Client: The target is the methylated-DNA-[protein]-cysteine S-methyltransferase DNA binding domain-containing protein from Arenivirga flava.

Target sequence: MPARASARPAPSPDAGPFEEPQPDDAEDFAGRVHELVVEIPPGRTMTYGEIAAALGSRASRMVGQVMSHSGGTLPWWRVVRSGGHPPLGHEEAALPHYEAEGTPVVPAGTIAGYRVDVARARWTPEG

Starting minibinder: PPLPPEELDIEYDALTPHEYRELARRVRAGLYSARDVMRHARENMRDPDDLREFERDFMAALAAQ

This is the structural model for those sequences.
Amino acid sequence: MPARASARPAPSPDAGPFEEPQPDDAEDFAGRVHELVVEIPPGRTMTYGEIAAALGSRASRMVGQVMSHSGGTLPWWRVVRSGGHPPLGHEEAALPHYEAEGTPVVPAGTIAGYRVDVARARWTPEG
Amino acid sequence: PPLPPEELDIEYDALTPHEYRELARRVRAGLYSARDVMRHARENMRDPDDLREFERDFMAALAAQ
């Protein structure tokens, strides 16, 4: 077993195989988002930020991009904004899913009129 | 009167292109003030590069009609 005394990221952006942007890295992140989202049980949710954190990323925007491209293939309604809101413009489409799955929702003063009760619906992969 | 932008309760650094268009539609319809949305984003975003990106994309969506 080789001993690793110190390995720190190079400050230079140049040419290292470890630092090279690869389609595999973007595809791997998207695949990891996919895997996590399909594991969210019916009636439970995660926020975009919680998904990013679970995958070791601070980039909630990247999670949003994956969800935008994968919306029809994932249980997208189980991923909500931090206040419990579905993606803007999809609130009407999300509500039947919450009703079918028993997802806790509460009245809200938003145009949609409701939000997911994140405190009750929150799910984490560690159980 | 326009709704307060706190009603949106959104993460400004996680908007998709569809969500920028929907937000712009709501602002054009008079549901929110563009100025109030911009102020709320400035108050809630910590990274100035993310804020500049939001400002650019939001203004572009407003202009696109």

Consultant: Every structure here, and every gain, loss or lack of effect, is computed rather than measured.

Client: The first step is E7D, in a binder loop. What happens?

Consultant: The starting design has no reliable placement, so E7 has no known partner. The modelled interaction gets weaker. The variant is equally hard to place, leaving the cause unclear.

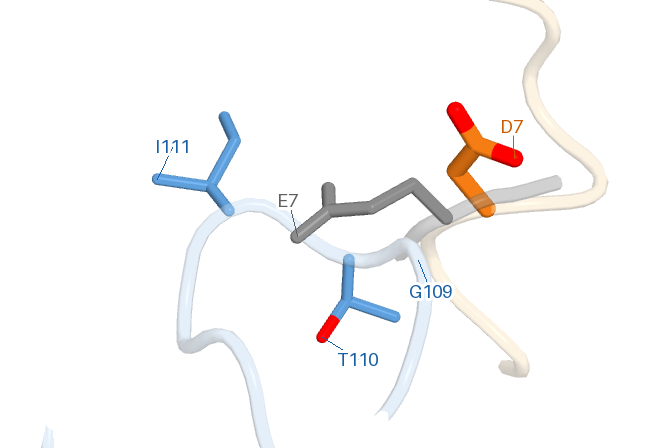
E7D near target G109, T110 and I111, with the old side chain gray, the new one orange and target residues blue. The close-ups each come from a single predicted structure, whose polar contacts are dashed; only those that persist from model to model count as bonds in the text.

Client: What about Y12K with T16A, also loop positions without known partners?

Consultant: The pair is expected to help, and this design becomes the parent. Binder K12 grazes target S82, while A16 rests against target G64. A small alanine may fit well against that helix, but this step cannot separate the two substitutions.

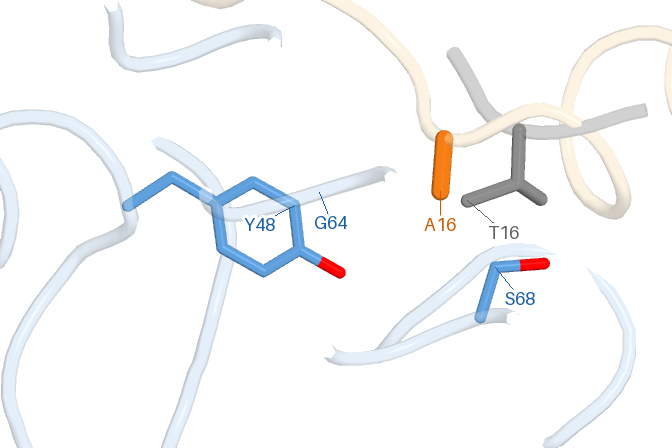
T16A with target Y48, G64 and S68.

Client: Next come A14N and E19Y. Binder A14 lies against target R61; E19 forms a salt bridge with target R81, touches P87 and L88, and hydrogen-bonds to the L88 backbone.

Consultant: Together they are predicted to be harmful, and the placement becomes uncertain. Tyrosine cannot preserve the salt bridge, though the larger asparagine could also contribute.

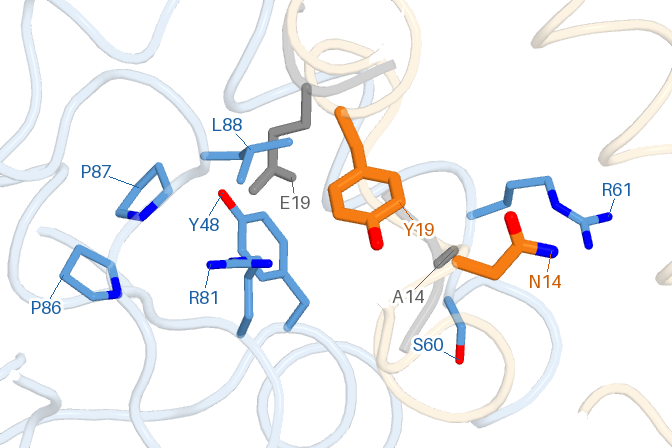
E19Y and A14N with target R61, R81, P87 and L88.

Client: And H18D? The histidine, in the binder's first helix, touches and hydrogen-bonds to target S68.

Consultant: The modelled interaction gets stronger, so D18 is kept. It only brushes target S68 and H90. A short hydrogen-bond acceptor may suit that polar spot, although these faint contacts hardly explain the gain.

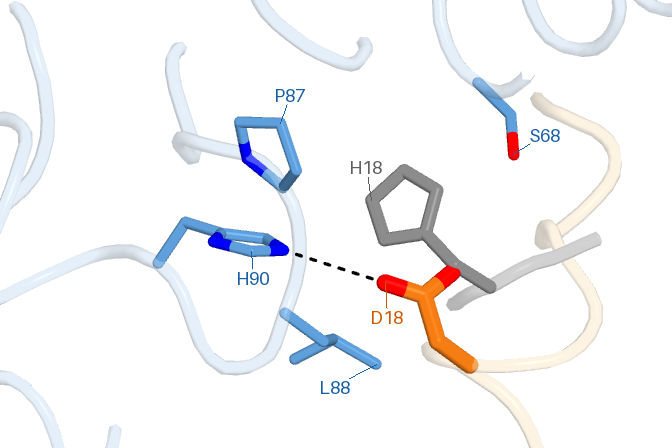
H18D with target S68 and H90.

Client: Suppose we combine K12Y and Y32L. Binder K12 grazes target S82, and loop residue Y32 leans on target I111.

Consultant: That is expected to hurt. No dependable pose remains, and either the lost lysine or the lost aromatic ring could be responsible.

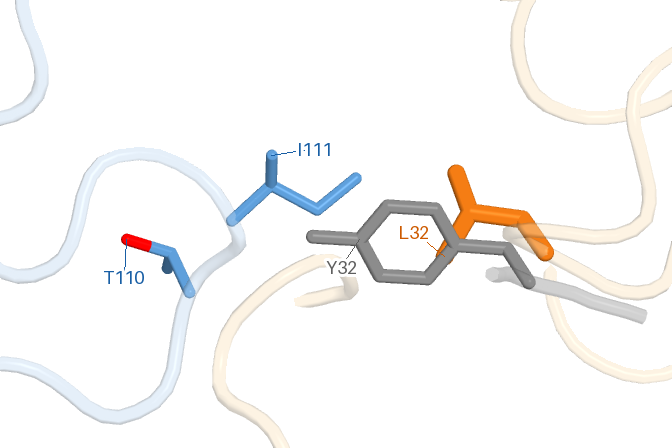
Y32L with target T110 and I111.

Client: How do L3D and E7H fare? Binder L3 touches target I111, while E7 meets target G109 and bonds through its backbone to H85.

Consultant: The modelled interaction weakens. D3 still touches target I111 and hydrogen-bonds to its backbone, while H7 moves against target T110 without the H85 bond. Binder L23 and R26 gain contact with target L88, but binder L15 leaves it and L31 leaves target I111. That reshuffling may cost more than it returns.

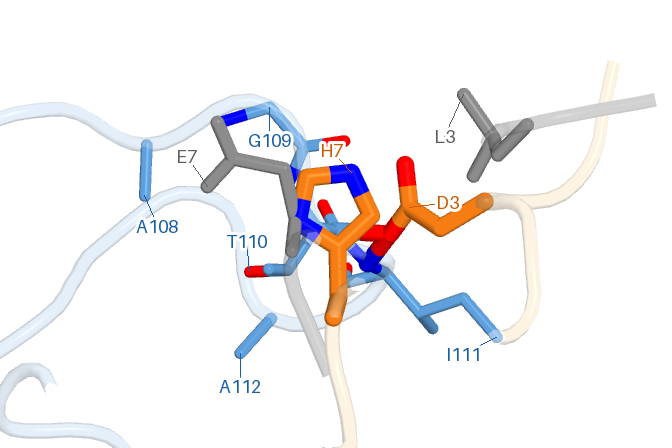
E7H and L3D with target G109, T110 and I111.

Client: Now E19Q with R26K, both in the first helix. Binder E19 meets target P87 and L88, including the L88 backbone, and R26 forms a salt bridge with target E91.

Consultant: These are predicted to be very harmful, leaving no trustworthy pose. Though conservative, they remove a negative charge and arginine's broad hydrogen-bonding group. Either might matter.

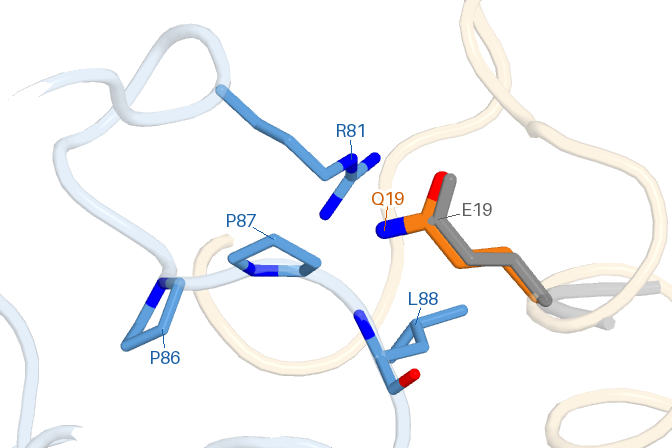
E19Q with target R81, P87 and L88.

Client: What of L3D with L8A? Binder L3 rests on target I111, and the L8 backbone bonds to target R81.

Consultant: The modelled interaction gets much weaker, and the binder cannot be placed reliably. Alanine could make the same backbone bond, so perhaps leucine shapes the loop, or aspartate sits poorly beside the hydrophobic I111.

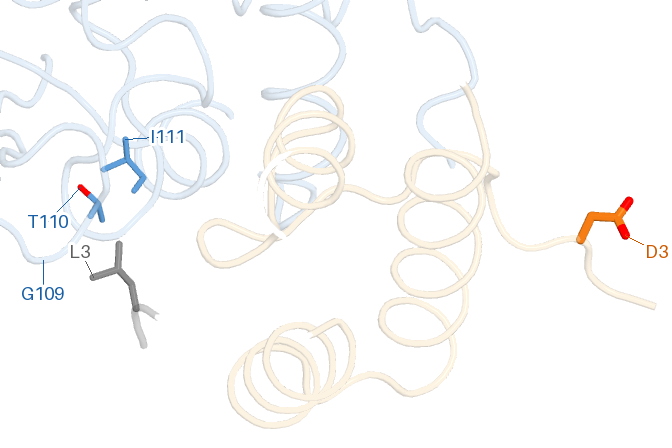
L3D with target G109, T110 and I111.

Client: What does E7D alone do in this parent, where binder E7 contacts target H85 and G109?

Consultant: It is predicted to be harmless but no improvement, and the parent stays. D7 keeps both contacts and adds a hydrogen bond to the target G109 backbone, suggesting either acid fits.

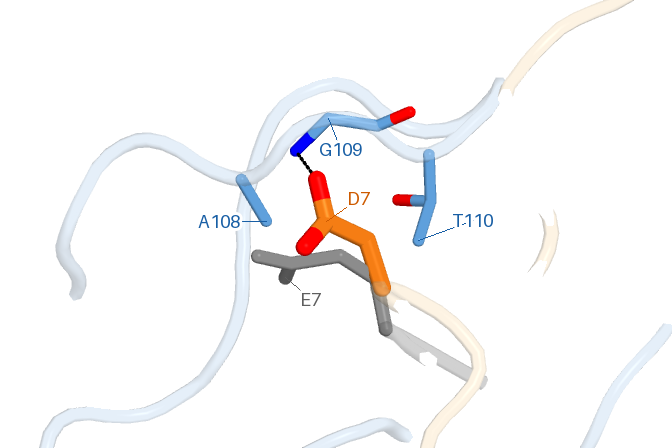
E7D with target A108, G109 and T110.

Client: And L3R together with E7D, replacing the leucine on target I111 and that same glutamate?

Consultant: This is expected to help, and both carry forward. Binder R3 keeps the I111 contact and hydrogen-bonds to the target G109 backbone. D7 now just skims target G109 and T110, and binder D13 gains a salt bridge with target R81. Since E7D alone was neutral, arginine probably drives the gain, offering both a hydrocarbon stem and a hydrogen-bond donor.

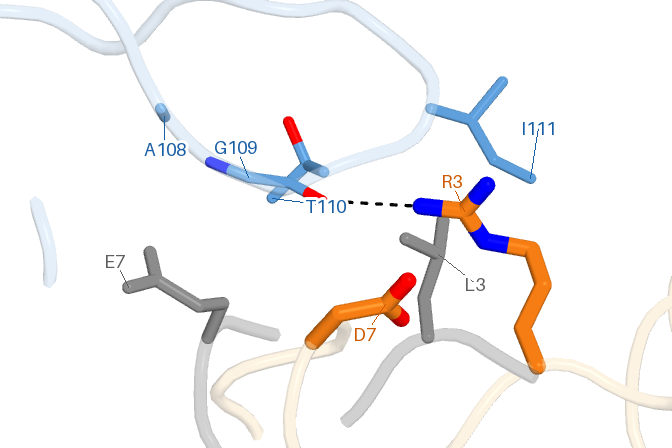
L3R and E7D with target G109, T110 and I111.

Client: Then L8E and R21N? The binder's L8 backbone bonds to target R81, and R21, in the first helix, brushes target S68.

Consultant: They are expected to hurt badly. The binder shifts, neither new residue holds a contact, and binder R3 and D9 lose their bonds to target G109 and R81. Both pairs that replace L8 fare poorly, hinting that it supports the loop.

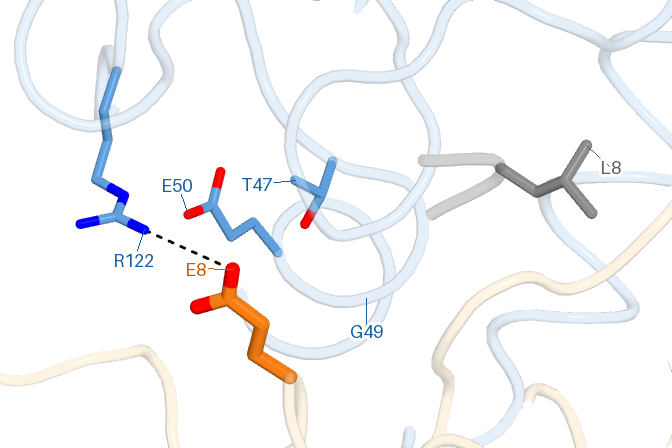
L8E with target T47, G49, E50 and R122.

Client: D50N is in the binder's third helix, where D50 has no lasting target contact.

Consultant: The modelled interaction strengthens, and N50 joins the parent. It makes no lasting contact either, so the interface offers no explanation.

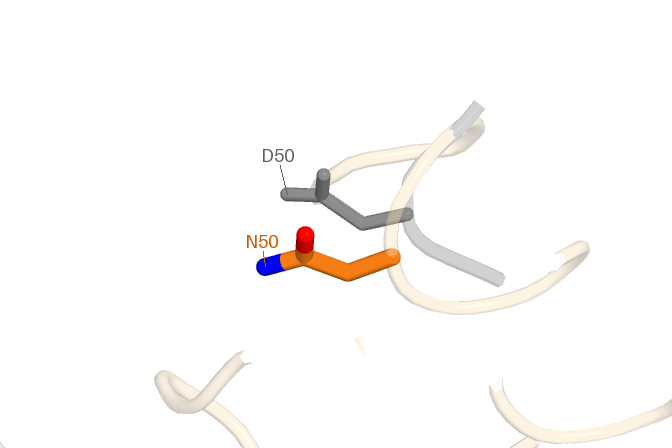
D50N, with no target residue close enough to draw.

Client: What about Y32E, replacing the tyrosine against target I111?

Consultant: It is predicted to be very harmful, and the pose becomes uncertain. A charged carboxylate is probably a poor substitute for a ring covering a hydrophobic side chain.

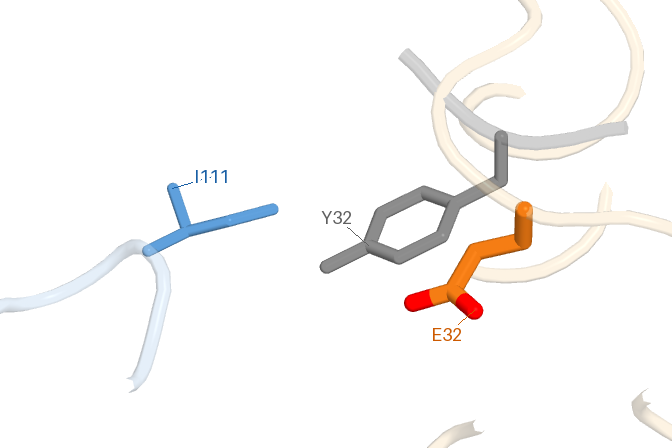
Y32E with target I111.

Client: Next, I10A with A14P, in the binder's long loop. I10 grazes target R81, and A14 touches target R61.

Consultant: The modelled interaction becomes far weaker. A10 loses contact and P14 meets target S60 and R61, but the pose shifts, pulling binder R3 off target G109 and I111 and breaking binder D9's bond to target H85. Either lost bulk or proline's rigidity could distort the loop.

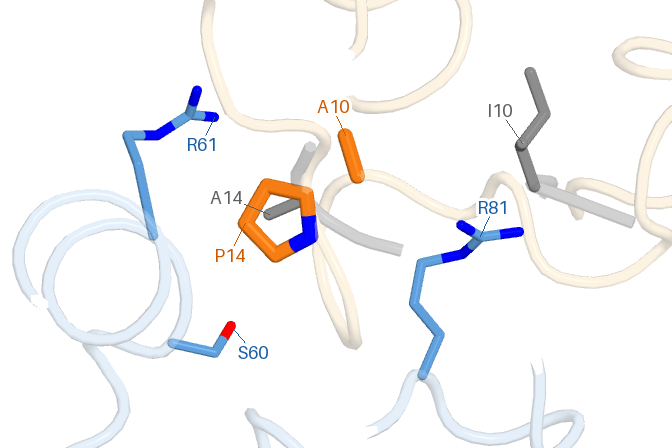
A14P and I10A with target S60, R61 and R81.

Client: And I10A with V37I? Binder I10 skims target R81, while V37, in the second helix, has no stable target contact.

Consultant: Expect this to hurt greatly too. Neither new residue holds a contact, and the binder moves. Its D7 gains a salt bridge with target R81, but R3, L8 and D9 lose contacts. I10A is common to both steps, making it the likelier cause, though it is never tested alone.

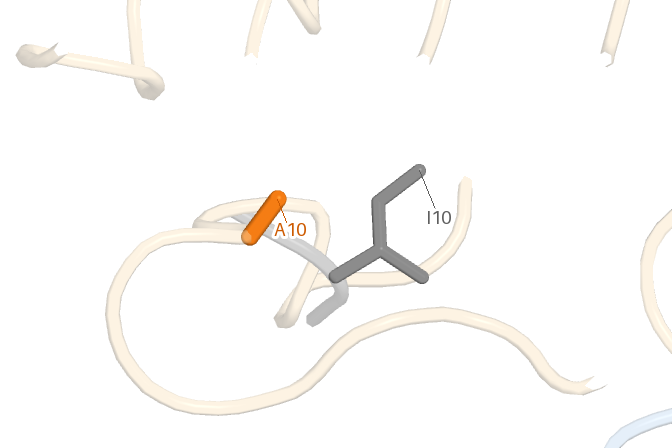
I10A, with no target residue close enough to draw.

Client: What does K12Y do by itself, given that the lysine only brushes target S82?

Consultant: Much harm is predicted. Y12 holds no contact, and although binder E11 gains bonds to target S82, binder L8 and D13 lose their hold on target R81. Lysine may keep the loop in register, which suggests it contributed to the earlier gain with T16A.

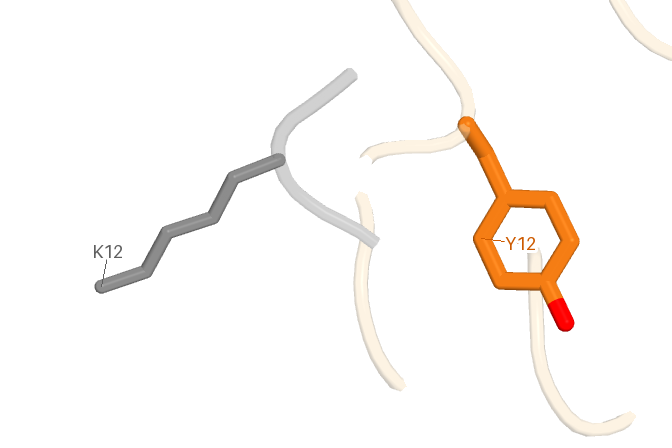
K12Y, with no target residue close enough to draw.

Client: And D9G? Binder D9 touches and hydrogen-bonds to target H85, while its backbone bonds to target R81.

Consultant: The modelled interaction gets weaker. G9 keeps the backbone bond but loses H85. Some contacts form elsewhere, while binder R3, A14 and L15 each lose one. The aspartate side chain probably anchors a loop that glycine loosens.

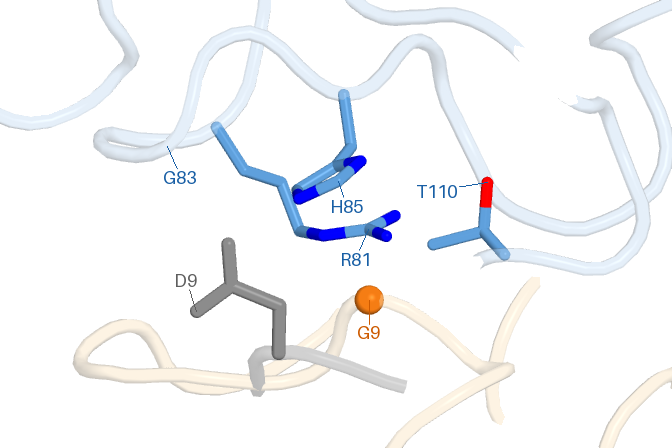
D9G with target R81, G83 and H85.

Client: Which design comes out best?

Consultant: The one carrying L3R, E7D, Y12K, T16A, H18D and D50N. It has a confident modelled interface and is predicted to interact far more strongly than the start.

Final sequence: PPRPPEDLDIEKDALAPDEYRELARRVRAGLYSARDVMRHARENMRDPDNLREFERDFMAALAAQ

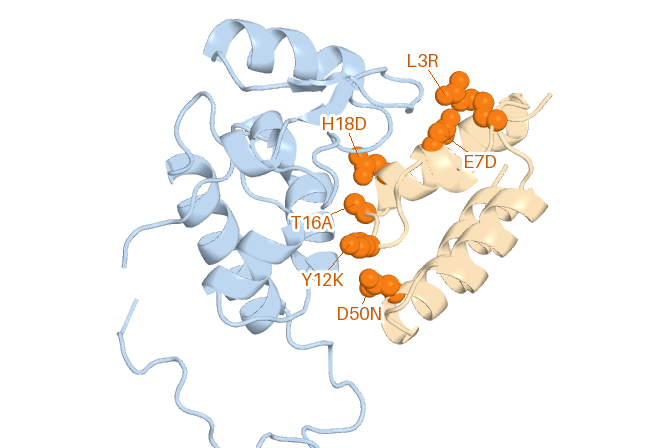
The final complex, with the target pale blue, the binder pale orange and side chains that differ from the start as orange spheres.

Client: So what does this target want from a binder?

Consultant: The predictions favor covering target I111 with binder R3, L31 and an aromatic Y32, with R3 also reaching the target G109 backbone. Target R81, S82 and H85 suit a loop offering backbone bonds from binder L8 and D9 and acidic side chains at 9 and 13.

Small binder alanines at 14 and 16 fit against target R61 and G64, and binder D18 hydrogen-bonds to target S68 and H90 in the final model. Binder L15, E19 and E22 surround target L88, while binder R26 and E53 form salt bridges with target E91 and R61, respectively. Several of these roles rest on contacts alone.

The predictions argue against tyrosine at binder position 12, glutamate at 32 and glycine at 9. On the weaker evidence of paired substitutions, they also discourage aspartate at 3 and replacing binder L8, I10, A14, E19 or R26. Even a loop residue that scarcely meets the target may position those that do.